# A minibinder for a Rothia winged helix-turn-helix protein

The target is a winged helix-turn-helix domain-containing protein from Rothia.

Target sequence: MSPEPVLSEPSPLPKLHEFMPAVLSYLSDGSVRTSKEIRSAVAEALGLSSRQLAAKLPSGRLVYADRTYWAYKYLEQWGAVKSPQHAHFVIMDKGRGLMVGMHYRRGGCQ

Starting binder: DKKEKLEKLIKLFFAVSDVFEKIRDKFGSLAGSKDSPSYKILEKIMMEIFVYALDLVVDAAKKQ

The predicted pose of the binder on its target:
Amino acid sequence: MSPEPVLSEPSPLPKLHEFMPAVLSYLSDGSVRTSKEIRSAVAEALGLSSRQLAAKLPSGRLVYADRTYWAYKYLEQWGAVKSPQHAHFVIMDKGRGLMVGMHYRRGGCQ
Amino acid sequence: DKKEKLEKLIKLFFAVSDVFEKIRDKFGSLAGSKDSPSYKILEKIMMEIFVYALDLVVDAAKKQ
Repeated sequence: MSPEPVLSEPSPLPKLHEFMPAVLSYLSDGSVRTSKEIRSAVAEALGLSSRQLAAKLPSGRLVYADRTYWAYKYLEQWGAVKSPQHAHFVIMDKGRGLMVGMHYRRGGCQ
Repeated sequence: DKKEKLEKLIKLFFAVSDVFEKIRDKFGSLAGSKDSPSYKILEKIMMEIFVYALDLVVDAAKKQ
């Protein structure tokens, strides 16, 4: 068991482009999901640690929550998902096609 | 050459999105700032850039 709860350099959180595939994957079954459900599911899918979940922007907003929010907002603007009512989202056909194209990207591996 | 340009555009977009995350956070922390015209303009610009870049990526993927 690691005795060090503090890392000299905390693991960086996944970037926005890693959040977007996770959002699409969670919505891929066609269910209508709330903003809160998407945030929780994406955190689990990306395997975020307790430290990553607690990481905050200078404003005090949680980084992972903010990136999840912008992930589905950008996808909505492009047409991958739609919002049938406030704070609810559902995948569109354009989003299903995008999942194939939004292959996982890691720095240094491409 | 065309593939290399697309890769550079993608890298630029994500680098810019990281900067915009910090800018959005700064505007969001100011009282009433999310309703400000400046914040809404920034948000709209980011949305338009993302849509443009994603369309290019998707179009490139379809050619393969």

Every structure and outcome here comes from computational prediction, and none has been measured in an experiment.

## Along the binder's two helices

The binder's S17 grazes target L16, while its A61 has no steady partner. What does S17V + A61R do?

Predicted affinity increases, and this variant becomes the incumbent, the design on which further edits are made. The binder shifts, resting V17 against target L16 and brushing target G97, L98 and G101 with its new arginine. Binder D18 trades a salt bridge to target K15 for a hydrogen bond to H17. Valine plausibly suits its nonpolar neighbour better than serine does, but either edit could be responsible.

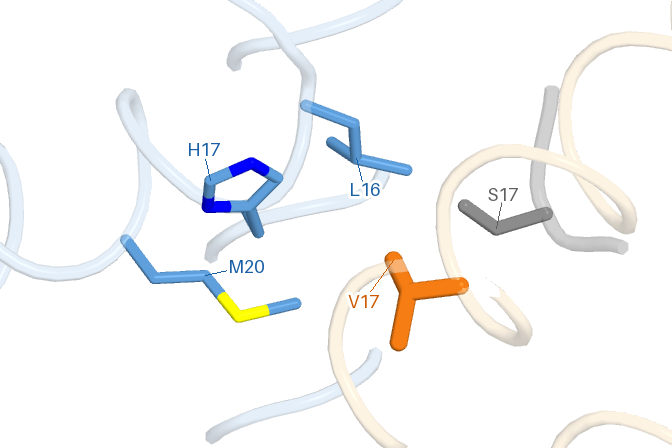
S17V beside target L16, H17 and M20, with the old side chain gray, the new one orange and target residues blue. Dashes in these pictures mark polar contacts in a single prediction; the text follows the consensus of the predictions, so the two can differ.

Binder E21 forms a salt bridge with target R67, and binder D55 hydrogen-bonds to target W78. How does E21D + D55E fare?

Predicted affinity decreases sharply, and no reliable binding arrangement emerges. Both charges are preserved, so side-chain length probably matters at one or both positions.

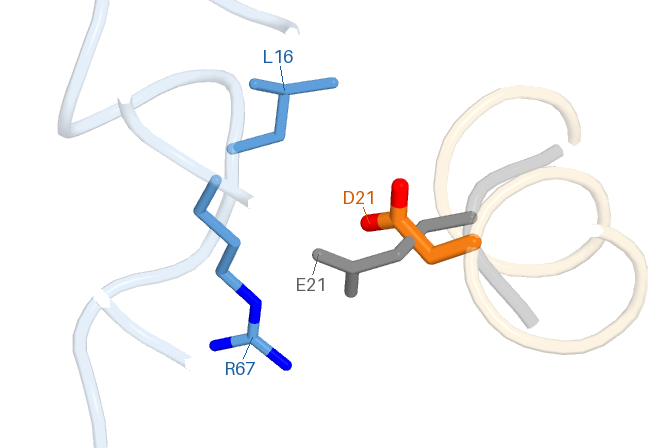
E21D with target L16 and R67.

Binder F50 lies against target M20, Y74 and W78, and binder L54 against target W78 and L98. What follows from F50L + L54M?

There is a large decrease in predicted affinity. The binder moves, L50 keeps only target Y74, and M54 meets target M20 and W78. Leucine may fill this aromatic patch less well than phenylalanine, though the methionine could also contribute.

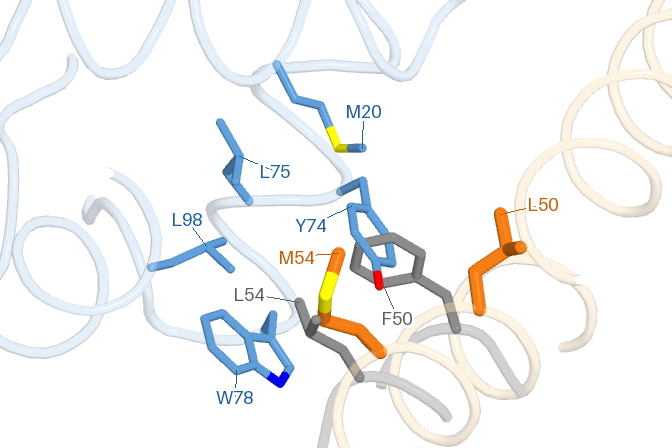
F50L + L54M among target M20, Y74, L75, W78 and L98.

Binder E43 rests on target W70. What is the effect of E43W?

Predicted affinity decreases greatly, leaving the binder's placement uncertain. The bulky ring may fit poorly, or the negative charge may be missed.

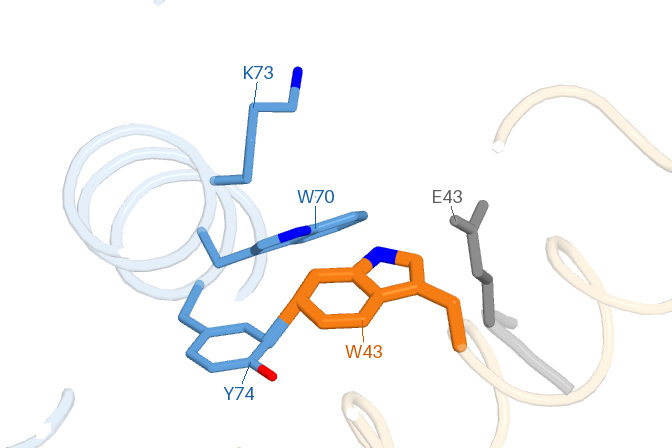
E43W with target W70, K73 and Y74.

Binder Y39 makes no consistent contact with the target. What happens with Y39F?

The variant's predicted affinity decreases. F39 also lacks a partner, while a salt bridge between binder R24 and target D66 disappears. Direct contacts do not explain the result.

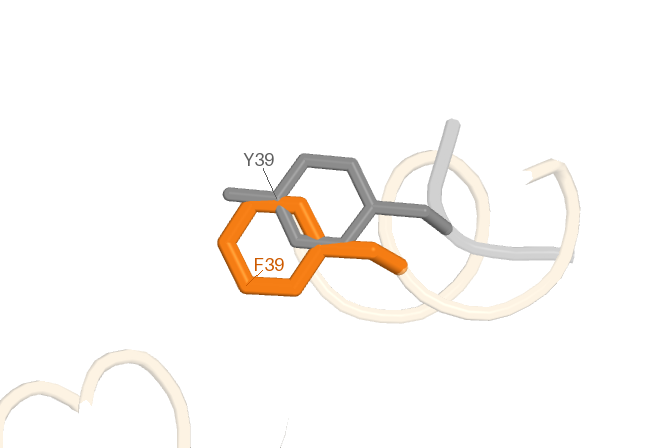
Y39F, with no target residue near enough to draw.

Binder E21 pairs with target R67, and binder R61 skims target G97, L98 and G101. How does E21R + R61K compare with the incumbent?

Predicted affinity decreases steeply, with no trustworthy model of the complex. Placing a positive charge opposite target R67 is the likelier cause, although the edits are not separated.

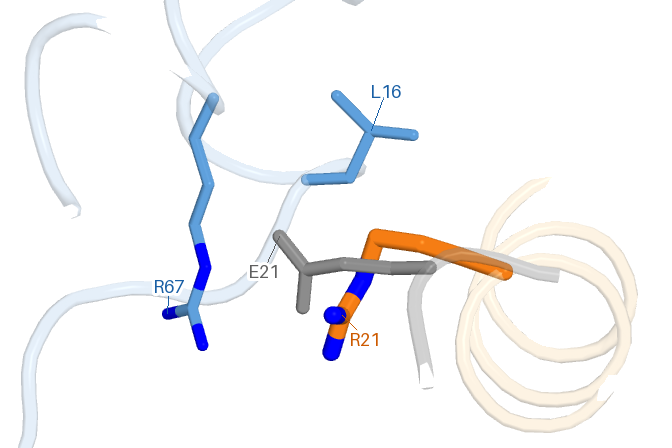
E21R beside target L16 and R67.

The binder's F14 and V17 touch target H17 and L16, respectively. What comes of F14Y + V17N?

A decrease in predicted affinity follows. Both contacts survive a shift of the binder, and N17 adds a hydrogen bond to target Y74, but binder D18 swaps its hydrogen bond to target H17 for a salt bridge to K15. The new bonds may not repay the cost of removing water from more polar side chains.

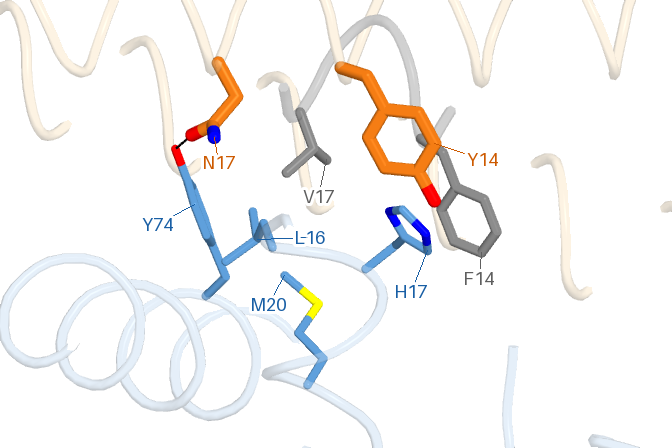
F14Y + V17N with target L16, H17, M20 and Y74.

## The target's S59 loop and aromatic helix

Binder S29 lightly touches target S59. What does S29Q change?

Predicted affinity is essentially unchanged, so the incumbent stays. Glutamine sits more fully against target S59, but that extra contact apparently adds little.

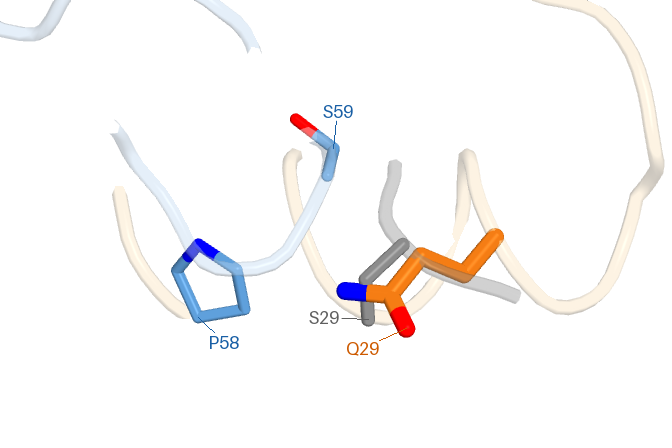
S29Q near target P58 and S59.

Binder E43 contacts target W70, while binder F50 spans target M20, Y74 and W78. Where does E43D + F50D lead?

It brings a large decrease in predicted affinity, and the binder cannot be placed reliably. Burying a charge in the nonpolar patch is probably costly, and shortening binder residue 43 may add to the loss.

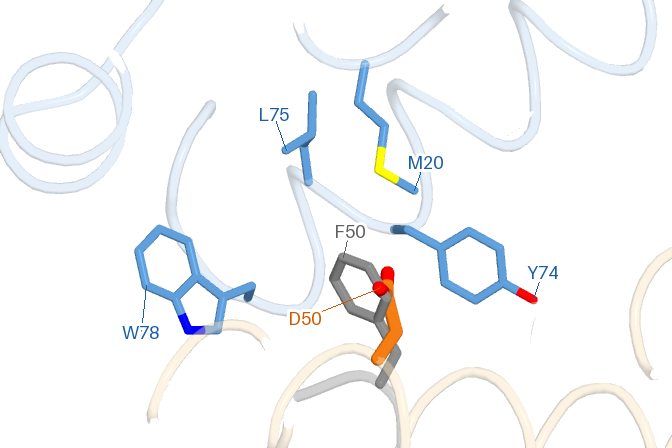
F50D laid onto the earlier design's pose, among target M20, Y74, L75 and W78.

Binder G28 has no steady partner, and binder M46 just reaches target Y74. How does G28E + M46S fare?

Predicted affinity increases greatly, making this the incumbent. E28 forms a salt bridge with target R61, S46 settles against target Y74, and binder M47 picks up target K73. Meanwhile, binder D25 ends up near the similarly charged target D66. The new charge pair and a closer fit around serine could both help.

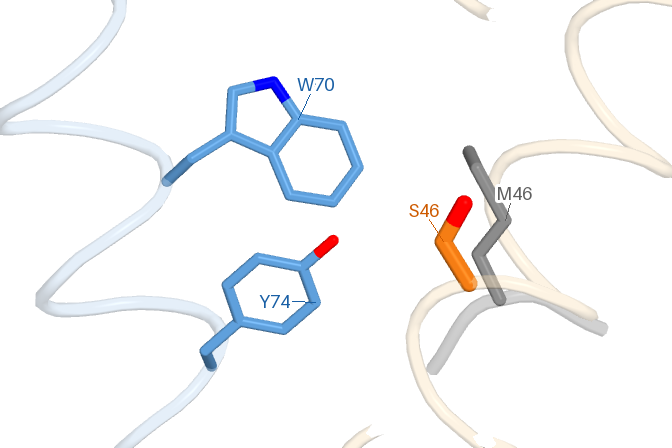
M46S beside target W70 and Y74.

With binder E28 paired to target R61 and binder D55 hydrogen-bonded to target W78, what does E28Q + D55Y do?

Predicted affinity decreases sharply, and the model gives no dependable complex. Glutamine cannot form a salt bridge, and tyrosine is far bulkier than aspartate, so either edit could be disruptive.

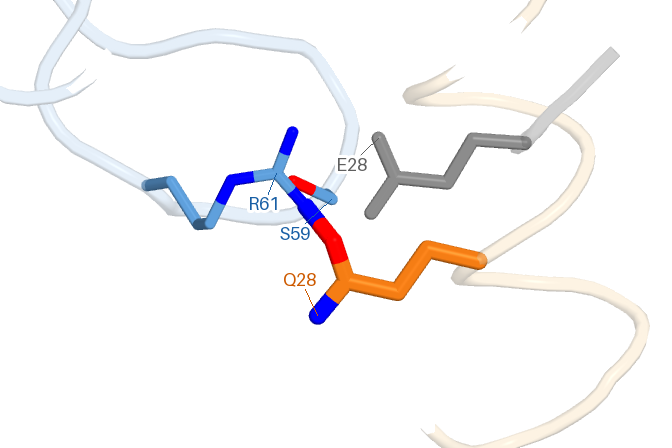
E28Q with target S59 and R61.

## Binder helix 1 and the target's C-terminal region

Binder R24 lies on target W70 and hydrogen-bonds to Y74, while binder R61 touches target G101. What results from R24V + R61K?

The decrease in predicted affinity is large. V24 retains target W70 but loses the hydrogen bond, and binder D18 loses contacts with target H17. These losses may outweigh the gains of K61, which bonds to the backbone of target G101 and reaches Y104.

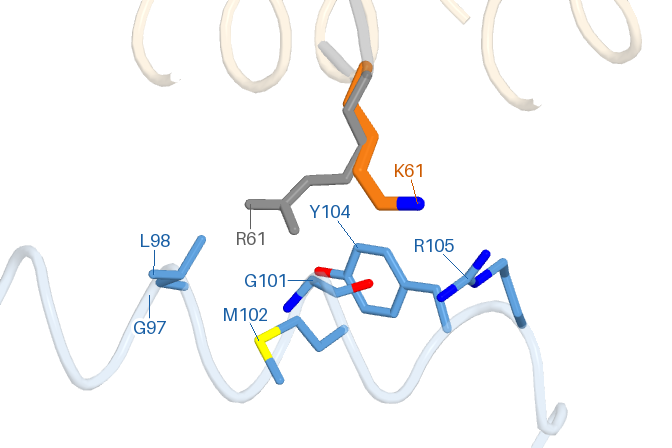
Binder R61K among target G97, L98, G101, M102, Y104 and R105.

Binder F14 leans on target H17, and binder R24 engages target W70 and Y74. What about F14V + R24K?

Predicted affinity decreases, although both replacements keep those partners. Binder D18 again loses contacts with target H17, this time pairing with K15. The smaller side chains may support the interface less well, but their shares are unknown.

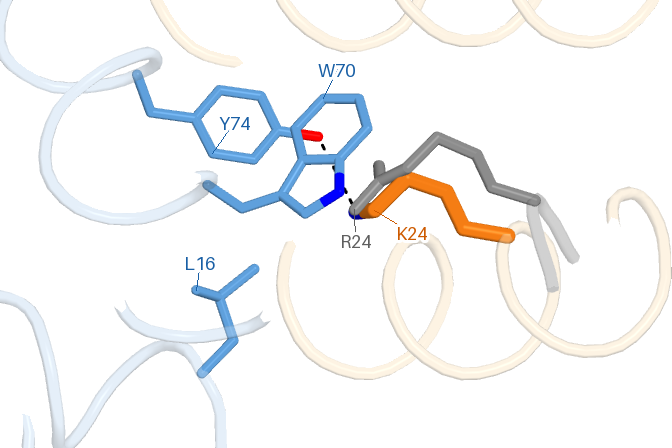
R24K with target L16, W70 and Y74.

In the incumbent, binder I10 sits against target R105. What happens with I10L?

This edit decreases predicted affinity. L10 has no lasting target contact, suggesting that isoleucine's branching reaches the arginine better.

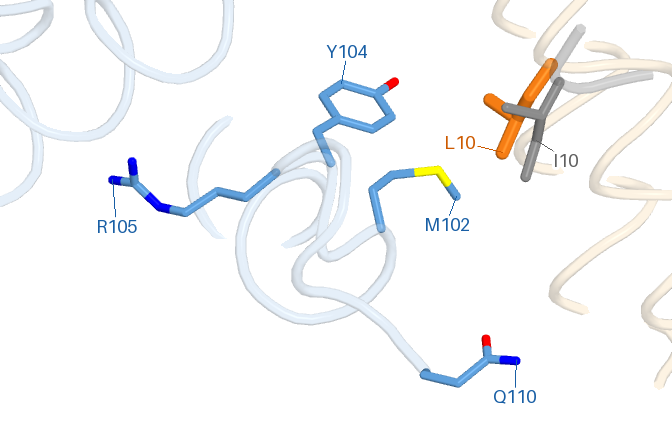
I10L near target M102, Y104, R105 and Q110.

Binder V17 now touches target L16, H17 and M20. Binder E21 touches target L16 and pairs with R67, close to D66. How does V17A + E21Q compare?

Predicted affinity decreases heavily, and no convincing bound arrangement remains. Less nonpolar surface and a missing salt bridge probably outweigh any relief of repulsion from target D66.

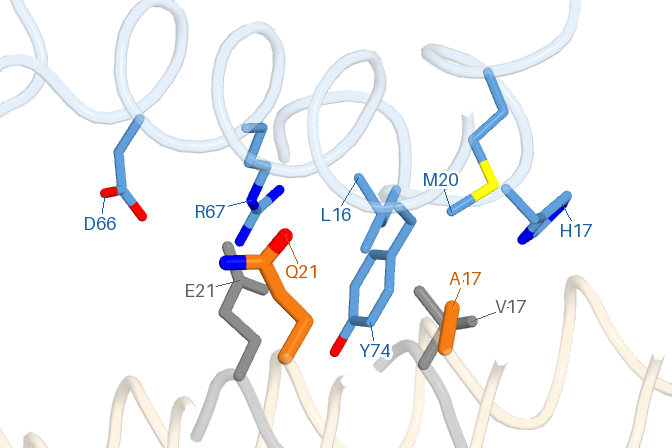
V17A + E21Q among target L16, H17, M20, D66, R67 and Y74.

## The target helix from D66 to W78

Binder D25 lies near target D66. What is the effect of D25N?

Predicted affinity increases, and the variant takes over as incumbent. N25 only brushes target L57 and D66, so the likely benefit is the removal of charge repulsion with little change in shape.

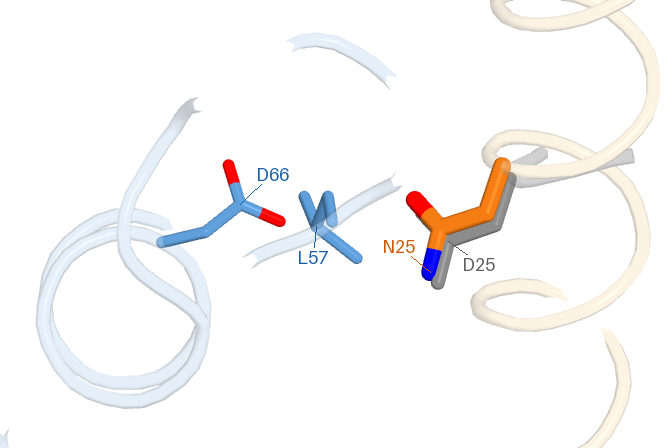
D25N beside target L57 and D66.

Binder E43 still rests on target W70. What does E43W do in this incumbent?

Predicted affinity decreases, though less severely than before. W43 keeps the contact with target W70, while binder E28 loses a hydrogen bond to target S59. An aromatic neighbour seems insufficient to make tryptophan preferable to glutamate.

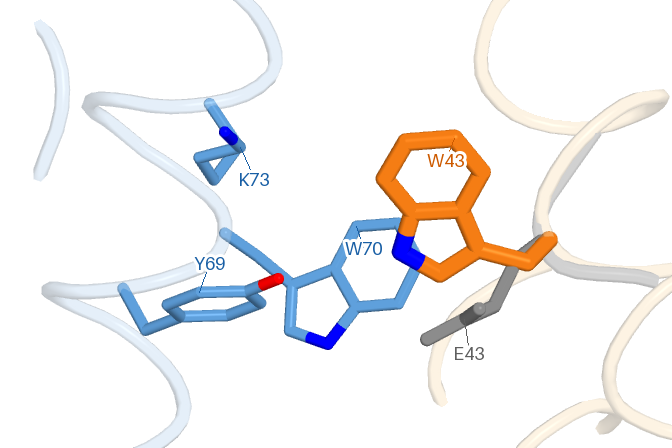
E43W with target Y69, W70 and K73.

Binder F50 still spans target M20, Y74 and W78. How does F50L fare alone?

A large decrease in predicted affinity results. L50 holds target M20 and Y74 but misses W78, and binder V17 comes away from target L16, H17 and M20. The phenyl ring apparently helps seat both binder helices.

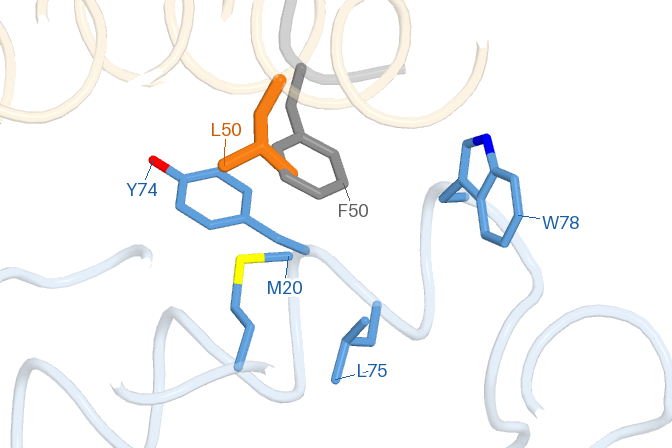
F50L among target M20, Y74, L75 and W78.

## The whole interface

The best design carries S17V + D25N + G28E + M46S + A61R. Its interface is confidently modelled, and its predicted affinity is far above that of the start.

Final binder: DKKEKLEKLIKLFFAVVDVFEKIRNKFESLAGSKDSPSYKILEKISMEIFVYALDLVVDARKKQ

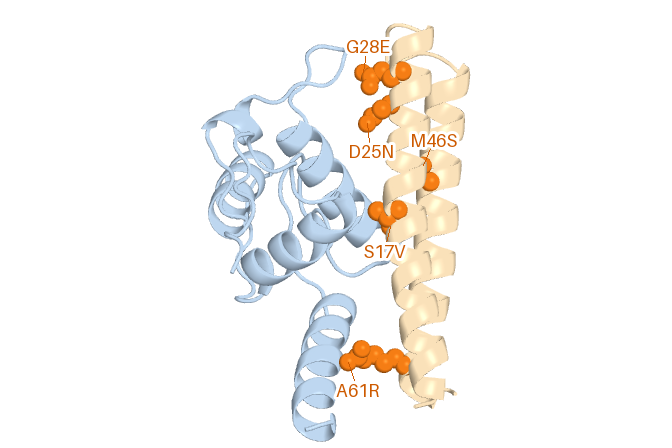
The final complex, with the target pale blue, the binder pale orange and side chains that differ from the start as orange spheres.

On binder helix 2, the predictions favor phenylalanine at 50 against target M20, Y74 and W78, with nonpolar M47, V51, L54 and V58 continuing the binder's contact surface. They prefer glutamate to tryptophan at 43. The best design also has a small serine at 46, aspartate at 55 bonding to target W78, and arginine at 61 reaching the backbone of target G101, though none of these three is tested alone.

On binder helix 1, they favor neutral asparagine at 25 near target D66, and isoleucine at 10. Paired edits suggest phenylalanine at 14 and valine at 17 around target H17, glutamates at 21 and 28 facing target R67 and R61, and arginine at 24 across target W70 and Y74.

The predictions argue against replacing the binder's ring at 50, shortening, neutralizing or reversing its acid at 21, restoring the acid at 25, or removing the hydroxyl of its Y39.